# Two Helices Against a Dehydrogenase: A Residue-by-Residue Walk Through a Minibinder

The target is an FAD/FMN-containing dehydrogenase from Ramlibacter; the sequence used may be a single domain of it.

Target sequence: MTRFPRSALSGFLLASCVLLVGATGNVTQVQPGALLPDMVLKDQHDQRLTVGRDTRIIFVAAEMATSRMMTKALEALPPAALKERQAVYIADISSMPEPISTIVAMPKMRRLPYPVAVARHSGEVAHLPRKPGAVTVVRTEGGTVRAVDFANSPEALATYLK

Starting binder sequence: NDAEEDLREAIQAFREYFRKYRKKGSGEESRKELRREFERFERFFEKRRKELEGDAAPEEFRREFEELKREVYGQ

Predicted structure:
Amino acid sequence: MTRFPRSALSGFLLASCVLLVGATGNVTQVQPGALLPDMVLKDQHDQRLTVGRDTRIIFVAAEMATSRMMTKALEALPPAALKERQAVYIADISSMPEPISTIVAMPKMRRLPYPVAVARHSGEVAHLPRKPGAVTVVRTEGGTVRAVDFANSPEALATYLK
Amino acid sequence: NDAEEDLREAIQAFREYFRKYRKKGSGEESRKELRREFERFERFFEKRRKELEGDAAPEEFRREFEELKREVYGQ
């Protein structure tokens, strides 16, 4: 009963690991099958927010446009939707000029009715993949990455929280 | 409109930051920090400007950006 006779699917996973090597990055980015290290961040109210083994979905927005996309998706949902899905929304503001992050971004995030984990330094989330114009969506189970997707509309993002 | 509002807010934020810099007095470390933050702002501004459509919004922001650039580089 523990046998998995069609391990051909596992063979594709091994090949994908090899194919990832082509880049120039010095930081290994997570892939399906990888263990996701725990992350301890602070939310927009300076409260501790842990991304750990009980987290199921991670959203990463690293641009003002993708942050607006994310807030639009969440606007149609109850404030507890992230918590109910064991999801964490990370705003990566590490590349944002400090005056803009302090005067513009942080006040806007403080008005949101749900926690936003704020990554202020690039090393905090460098292992999470990025695609310009998209929100990164990492699905996890027990600390293992199951999928990495990129969503480029509020409608696509909302599908992860149903 | 969202990208236009983002640019307007960003320029105003940097003007406030620069105003505080002038009041605080200029040491070498403060001057290096100002230039570093402004270089990051230049990249931010150019990326957002390329995303905008139409001429009216870019021209207004371009004028304000160039004025701020002159103030920061002290020329």

All structures here are predicted, and whether a change raises, lowers or preserves binding was likewise judged by computation, not by experiment.

## Helix 1 and the corner at Glu98 and Pro99

The first mutant is E9D + A13Y, with both substitutions on the binder's first helix. In the starting design, which is the current lead, the binder's Glu9 lies against the target's Val104 and forms a salt bridge with its Lys108. The binder's Ala13 sits against the target's Ile100 and Ile103. The pair is predicted to be strongly damaging, so the current lead stays as it is. The model does not settle on a reliable placement for this mutant, so no new contacts can be read. One plausible reason is size, since tyrosine is far bulkier than alanine, but this mutant alone cannot separate the two substitutions.

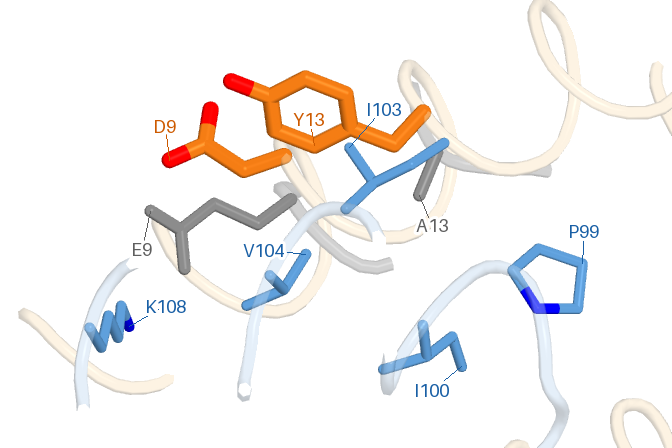
E9D + A13Y laid onto the earlier design's pose, with the old side chains in gray, the new ones in orange, and the target's Pro99, Ile100, Ile103, Val104 and Lys108 in blue. Dashes in these pictures mark polar contacts in a single prediction; the text goes by what most predictions agree on, which may be fewer bonds.

The next mutant, Y17W + E37Q, changes one residue on each helix. The binder's Tyr17, on helix 1, rests on the target's Pro99. Glu37, on helix 2, touches the target's Glu98 and Pro99 and hydrogen-bonds to the backbone of Glu98, although its own negative charge lies close to that of Glu98. The mutant outperforms the current lead in silico and replaces it. Trp17 still rests on Pro99, and Gln37 keeps both its contacts and its hydrogen bond. Gln37 is neutral, so the likely gain is relief from the repulsion at Glu98, but the larger aromatic ring of Trp17 may contribute too, and the two are not separated.

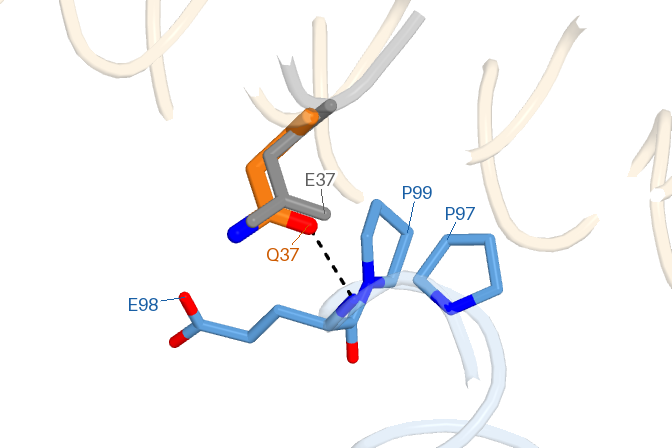
E37Q beside the target's Pro97, Glu98 and Pro99.

A10M + A13I enlarges two small residues on helix 1. In the current lead, the binder's Ala10 touches the target's Ile100, and Ala13 touches Ile103. This mutant is predicted to bind far more weakly, and it is set aside. Again the model gives no dependable placement, so the contacts cannot explain the drop. Methionine and isoleucine are both hydrophobic, as their target neighbors are, which suggests that size rather than polarity is the difficulty. Which of the two matters more is unknown.

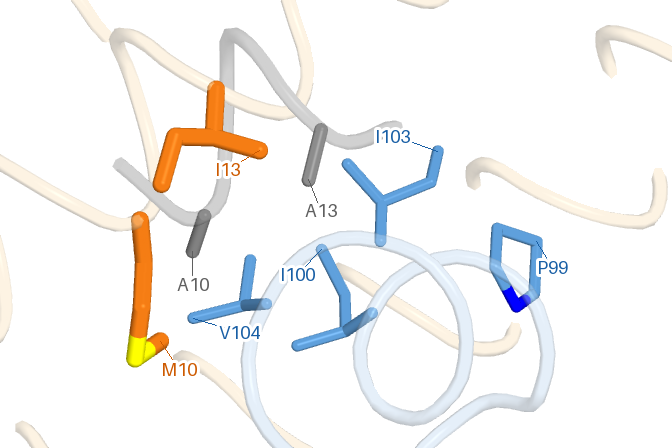
A10M + A13I facing the target's Pro99, Ile100, Ile103 and Val104.

Q37H + R40T moves to helix 2. The binder's Gln37 touches the target's Glu98 and Pro99 and hydrogen-bonds to the backbone of Glu98. Arg40 lies against Pro97 and hydrogen-bonds to the backbone of Ser94 and Met96, in the target's loop. Together the substitutions are predicted to impair binding severely, so the current lead is unchanged. No trustworthy placement emerges for either new side chain. Threonine is much shorter than arginine and may lose reach toward the loop, but histidine could equally be at fault.

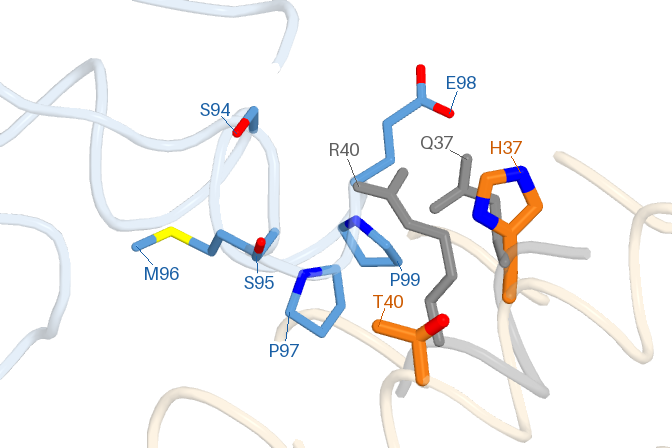
Q37H + R40T near the target's Ser94, Ser95, Met96, Pro97, Glu98 and Pro99.

F14W is a single substitution on helix 1, where the binder's Phe14 rests on the target's Pro99. The modelled interaction gets stronger, and this mutant becomes the current lead. Trp14 keeps the contact with Pro99, while two neighboring contacts drop out: Ala10 with Ile100, and Gln37 with Pro99. Because nothing else was changed, the predicted gain belongs to the tryptophan. Its larger aromatic surface against proline is a reasonable explanation.

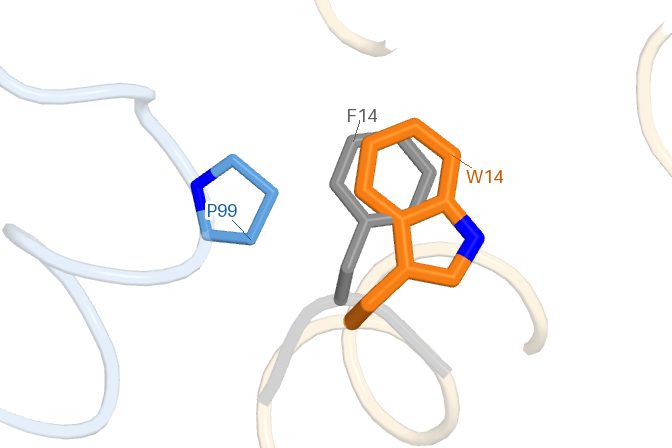
F14W against the target's Pro99.

## The Phe44 contact and the small residues of helix 1

F44L + R48E changes two positions on helix 2. The binder's Phe44 reaches three target residues, Met64, Pro97 and Ile100, while Arg48 makes only a light contact with Ala65. The mutant falls far behind the current lead in the predictions and is not kept. Leu44 holds on to Met64 alone. Glu48, by contrast, gains contacts: it touches Met64, hydrogen-bonds to the backbone of Ala65 and forms a salt bridge with Arg68. Elsewhere the binder's Arg40 gains Ser95 but loses its hydrogen bond to the backbone of Met96, Asp2 no longer lies against Arg68, and Glu16 leaves Ile103. The smaller, non-aromatic leucine probably covers too little, though the pair does not prove it.

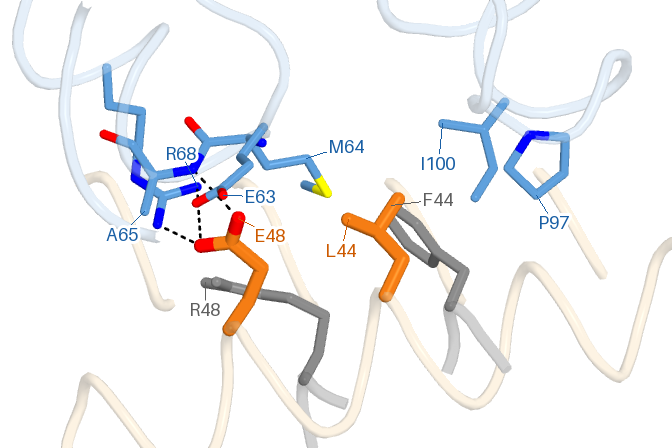
F44L + R48E with the target's Glu63, Met64, Ala65, Arg68, Pro97 and Ile100.

A13Y now comes alone, on helix 1, where the binder's Ala13 touches the target's Ile103. It is predicted to be damaging, by a large margin, and the current lead stands. The model finds no reliable placement. With no partner to share the blame, the result points to tyrosine itself, most likely because it is too large for this spot. It also means that the first mutant's failure can be explained without faulting E9D.

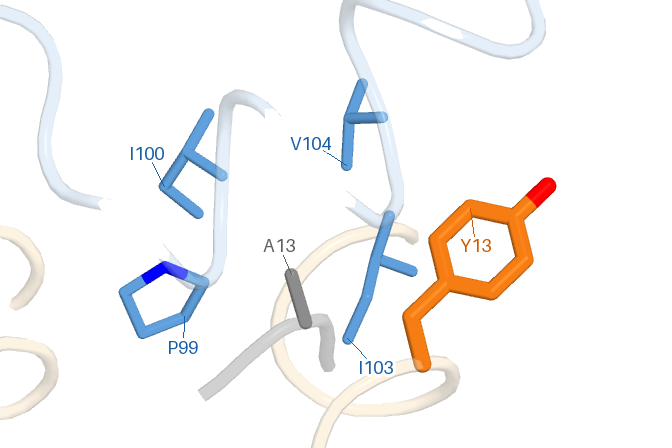
A13Y beside the target's Pro99, Ile100, Ile103 and Val104.

A13G + R40L takes the same helix 1 position in the other direction and adds a change on helix 2. The binder's Ala13 touches Ile103, while Arg40 lies against Pro97 and now hydrogen-bonds to the backbone of Ser94, Ser95 and Met96. The pair is predicted to be tolerated, with no real difference from the current lead, which is retained. Gly13 makes light contact with Pro99, Ile103 and Val104. Leu40 keeps Pro97 but has no hydrogen bonds to the loop. Those bonds may therefore be worth little in the model, unless the glycine offsets their loss.

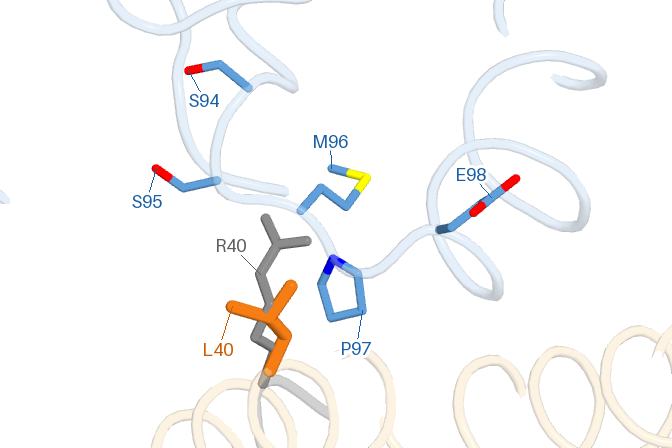
R40L near the target's Ser94, Ser95, Met96, Pro97 and Glu98.

A13K + R48L puts a long, charged side chain at position 13 and a hydrophobic one at position 48. In the current lead the binder's Ala13 touches Ile103, and Arg48 grazes Ala65. The mutant is predicted to bind much more weakly and is dropped. There is no settled placement to examine. Lysine is both large and charged, a poor match for a small site beside isoleucine, but the contribution of R48L remains open.

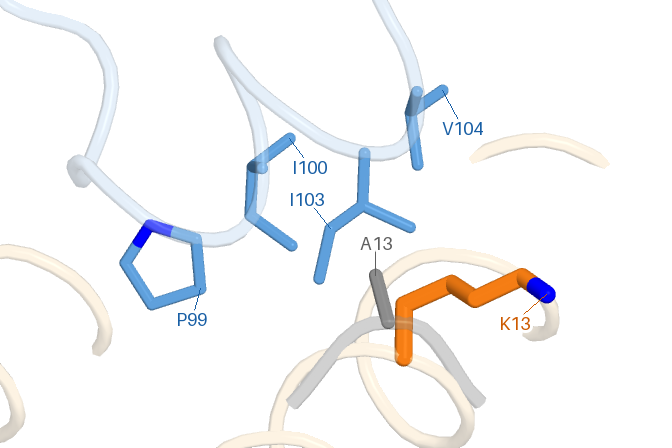
A13K facing the target's Pro99, Ile100, Ile103 and Val104.

## The edge around Arg68 and Glu63

D2Y + K47Y swaps two charged residues for tyrosine, one on each helix. The binder's Asp2 lies against the target's Arg68 and pairs with it in a salt bridge, while Lys47 only brushes Glu63. The prediction shows essentially no change in binding, and the current lead is kept. Tyr2 still lies against Arg68 but gives up the salt bridge. Tyr47 now touches Glu63 and hydrogen-bonds to it, and the binder's Arg40 gains contact with Ser95. The new contacts at Glu63 may compensate for the lost charge pair, although the two effects were not tested apart.

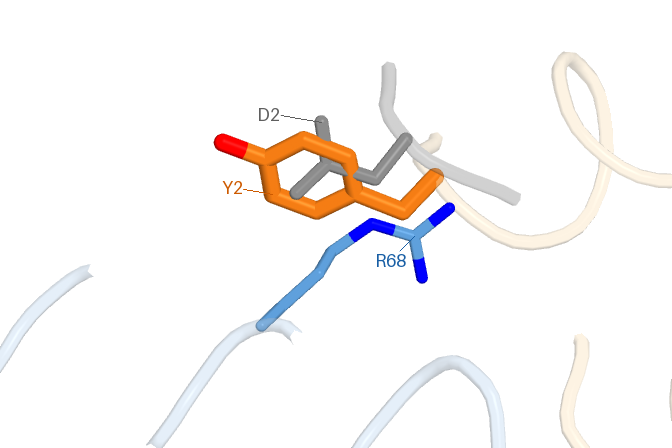
D2Y beside the target's Arg68.

F44I + R48G returns to helix 2. The binder's Phe44 spans the target's Met64, Pro97 and Ile100, with Arg48 lightly against Ala65. Binding is predicted to suffer a large loss, so neither substitution is carried forward. Ile44 retains only Pro97, and Gly48 has no lasting contact with the target. Two gains elsewhere do not rescue the mutant: Ala10 touches Ile100, and Lys47 forms a salt bridge with Glu63. Losing the broad aromatic side chain is the likelier cause, with the removal of Arg48 as a possible second one.

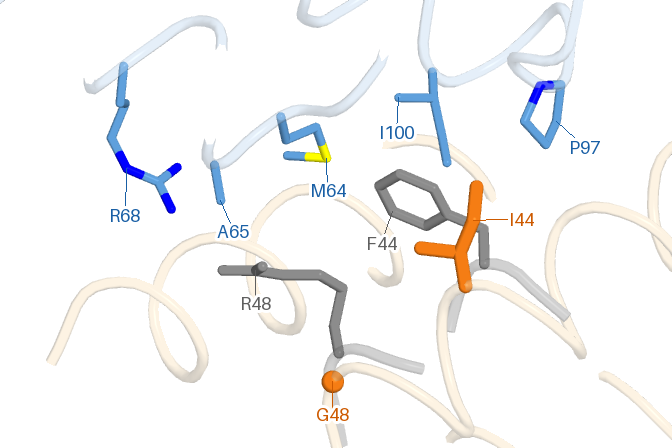
F44I + R48G with the target's Met64, Ala65, Arg68, Pro97 and Ile100.

R40Q tests a single residue on helix 2. The binder's Arg40 lies against Pro97 and hydrogen-bonds to the backbone of Ser94, Ser95 and Met96. In silico the mutant performs about as well as the current lead, which stays in place. Gln40 keeps Pro97 but loses all three backbone hydrogen bonds, while the neighboring Gln37 gains a hydrogen bond to Glu98. Because this substitution stands alone, it suggests that arginine's positive charge is not essential here.

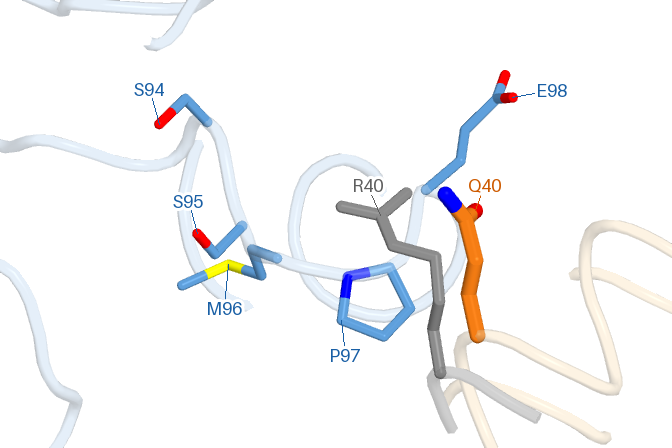
R40Q near the target's Ser94, Ser95, Met96, Pro97 and Glu98.

## Helix 1 toward Ile103, Val104 and Lys108

E9L + E16I replaces two acidic residues on helix 1 with hydrophobic ones. The binder's Glu9 touches Val104 and forms a salt bridge with Lys108; Glu16 touches Ile103. The modelled interaction is neither clearly stronger nor clearly weaker, and the current lead remains. Leu9 keeps Val104 without the salt bridge, Ile16 keeps Ile103, and Ala10 regains contact with Ile100. Hydrophobic side chains suit these neighbors, which may balance the loss of the charge pair.

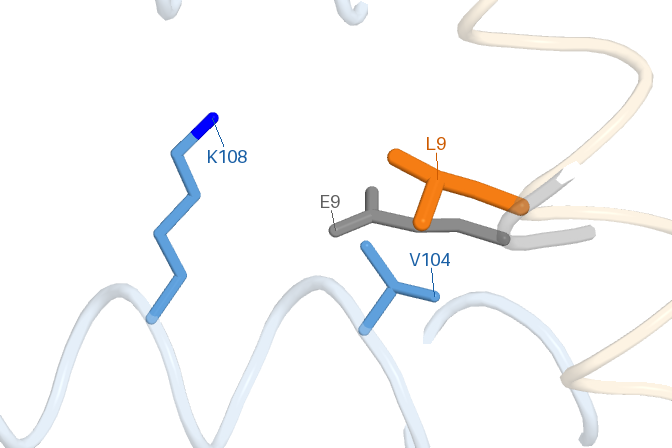
E9L beside the target's Val104 and Lys108.

E9T + E16S visits the same two positions with small polar residues. The old contacts are the same: the binder's Glu9 with Val104 and Lys108, and Glu16 with Ile103. This mutant underperforms the current lead in silico and is not adopted. Thr9 still touches Val104 but has no salt bridge, and Ser16 only skims Ile103. These side chains offer neither the charge of glutamate nor the hydrophobic bulk of leucine and isoleucine, a likely reason for the drop, though the share of each is unknown.

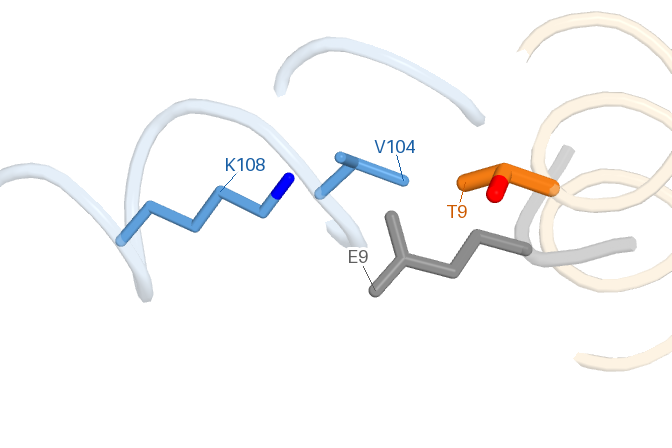
E9T beside the target's Val104 and Lys108.

## Helix 2 along the loop, and its neighbors

R40Q + R48F combines a substitution already seen alone with a new one, both on helix 2. The binder's Arg40 contacts Pro97 and the backbone of Ser94, Ser95 and Met96, while Arg48 lightly touches Ala65. The pair is predicted to bind more weakly than the current lead, which is kept. Gln40 keeps Pro97 and a hydrogen bond to the backbone of Ser95, and Phe48 lies against Met64. Since R40Q by itself makes little difference, the loss seems to come with R48F. The contacts do not show why, as phenylalanine actually gains a hydrophobic neighbor.

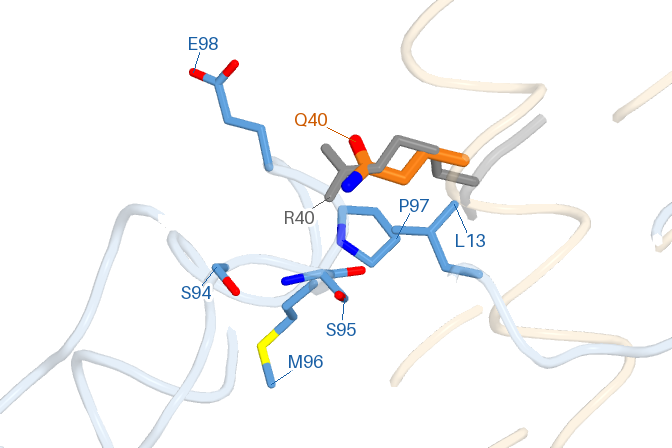
R40Q near the target's Leu13, Ser94, Ser95, Met96, Pro97 and Glu98.

R40A + F44L shortens two helix 2 side chains. The binder's Arg40 serves Pro97 and the loop backbone, as before, and Phe44 covers Met64, Pro97 and Ile100. The predicted effect is a severe weakening, and the current lead is untouched. The model offers no dependable placement. Both substitutions remove bulk from the same stretch of the interface, which may be the reason, but neither can be singled out.

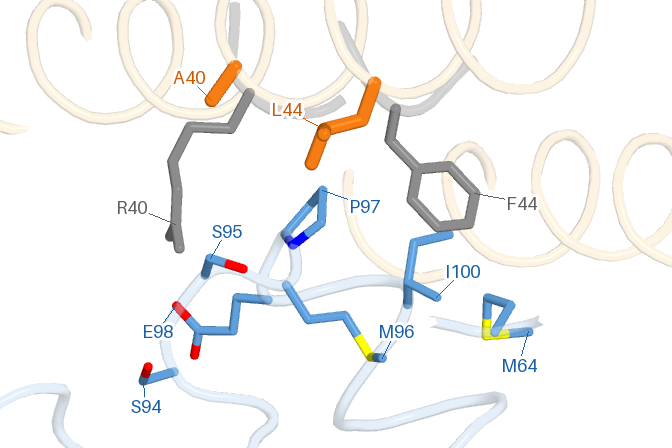
R40A + F44L laid onto the earlier design's pose, with the target's Met64, Ser94, Ser95, Met96, Pro97, Glu98 and Ile100.

A10R is a single substitution on helix 1, where the binder's Ala10 lightly touches the target's Ile100. It is predicted to be highly damaging and is left behind. No reliable placement is found. Here the substitution itself is responsible, and the likely reason is that a long, charged arginine does not suit a small position next to isoleucine.

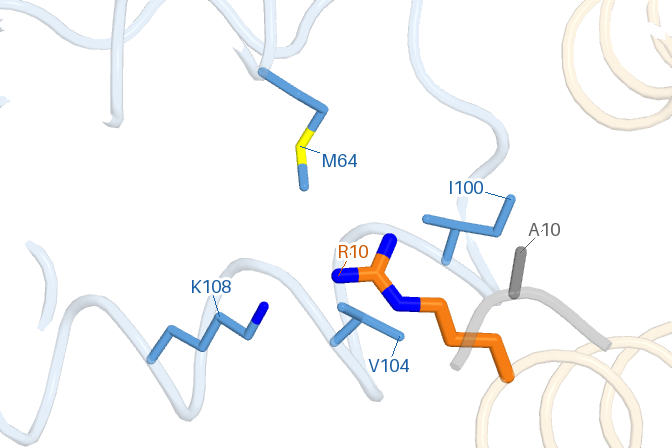
A10R with the target's Met64, Ile100, Val104 and Lys108.

E33K + R40K places two lysines on helix 2. The binder's Glu33 sits close to the target's Glu98, like charge near like charge, while Arg40 contacts Pro97 and hydrogen-bonds to the backbone of Ser94, Ser95 and Met96. The mutant is predicted to bind more tightly than the current lead and takes its place. Lys33 now forms a salt bridge with Glu98. Lys40 touches Ser95 and Pro97 without the backbone hydrogen bonds, and Ala10 regains Ile100. Turning a repulsion into an attraction at Glu98 is the most natural explanation, although R40K may also play a part.

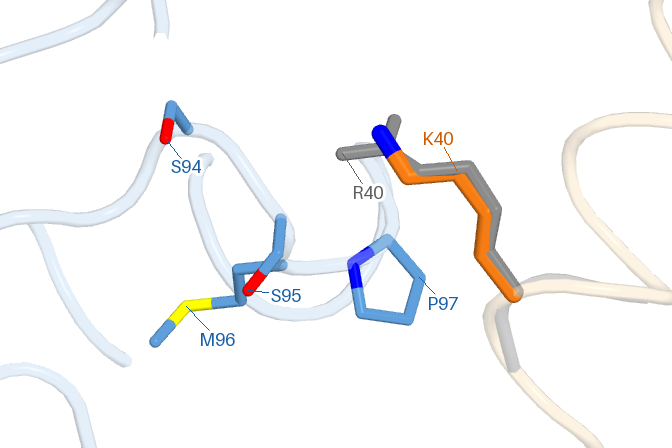
R40K near the target's Ser94, Ser95, Met96 and Pro97, with the old binder laid onto the new pose.

## The overall best design

The best design overall is this last mutant, which carries F14W, Y17W, E33K, E37Q and R40K. It is predicted to bind far more tightly than the starting design.

Final binder sequence: NDAEEDLREAIQAWREWFRKYRKKGSGEESRKKLRRQFEKFERFFEKRRKELEGDAAPEEFRREFEELKREVYGQ

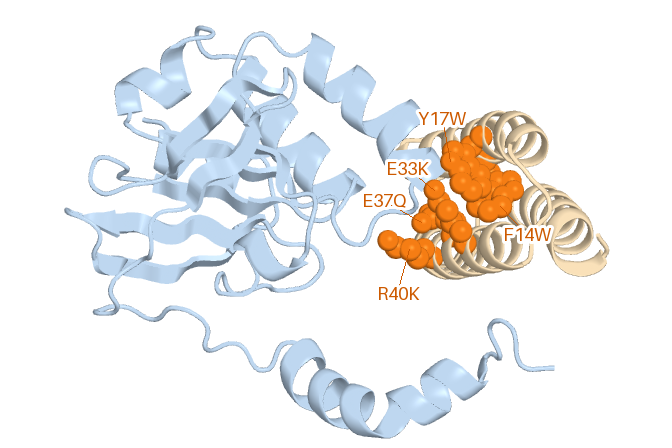
The whole final complex, with the target in pale blue, the binder in pale orange, and the side chains that differ from the start as orange spheres.

## What this target wants from a binder

The predictions favor large aromatics over the target's Pro99. Tryptophan at binder position 14 helps on its own; tryptophan at 17 belongs to a favorable pair.

Around the target's Glu98, they favor removing negative charge. Neutral glutamine at 37 and positive lysine at 33 both appear in improved mutants, each with a partner, so the credit stays shared.

Binder positions 10 and 13, facing Ile100 and Ile103, should stay small. Arginine at 10 and tyrosine at 13 each fail alone, and the other larger residues tried there fail in pairs. Glycine at 13 is tolerated alongside R40L.

Position 44 is best left as phenylalanine, which spans Met64, Pro97 and Ile100. Leucine and isoleucine appear only in strongly weakened mutants, though always with a second substitution.

Position 40, along the loop, is more forgiving. Glutamine is tolerated alone, leucine and lysine in company, while threonine and alanine occur only in pairs that do badly. A side chain long enough to reach Pro97 seems the safer choice.

At positions 9 and 16, near Val104, Lys108 and Ile103, either the original glutamates or a hydrophobic pair will do; small polar residues are less favored. Arg48 is best kept, since no replacement tried there appears in a successful mutant, even where it gains contacts. At the Arg68 edge, Asp2 offers a salt bridge, but tyrosine is tolerated there together with K47Y.

Above all, avoid bulk at the two alanines and negative charge beside Glu98.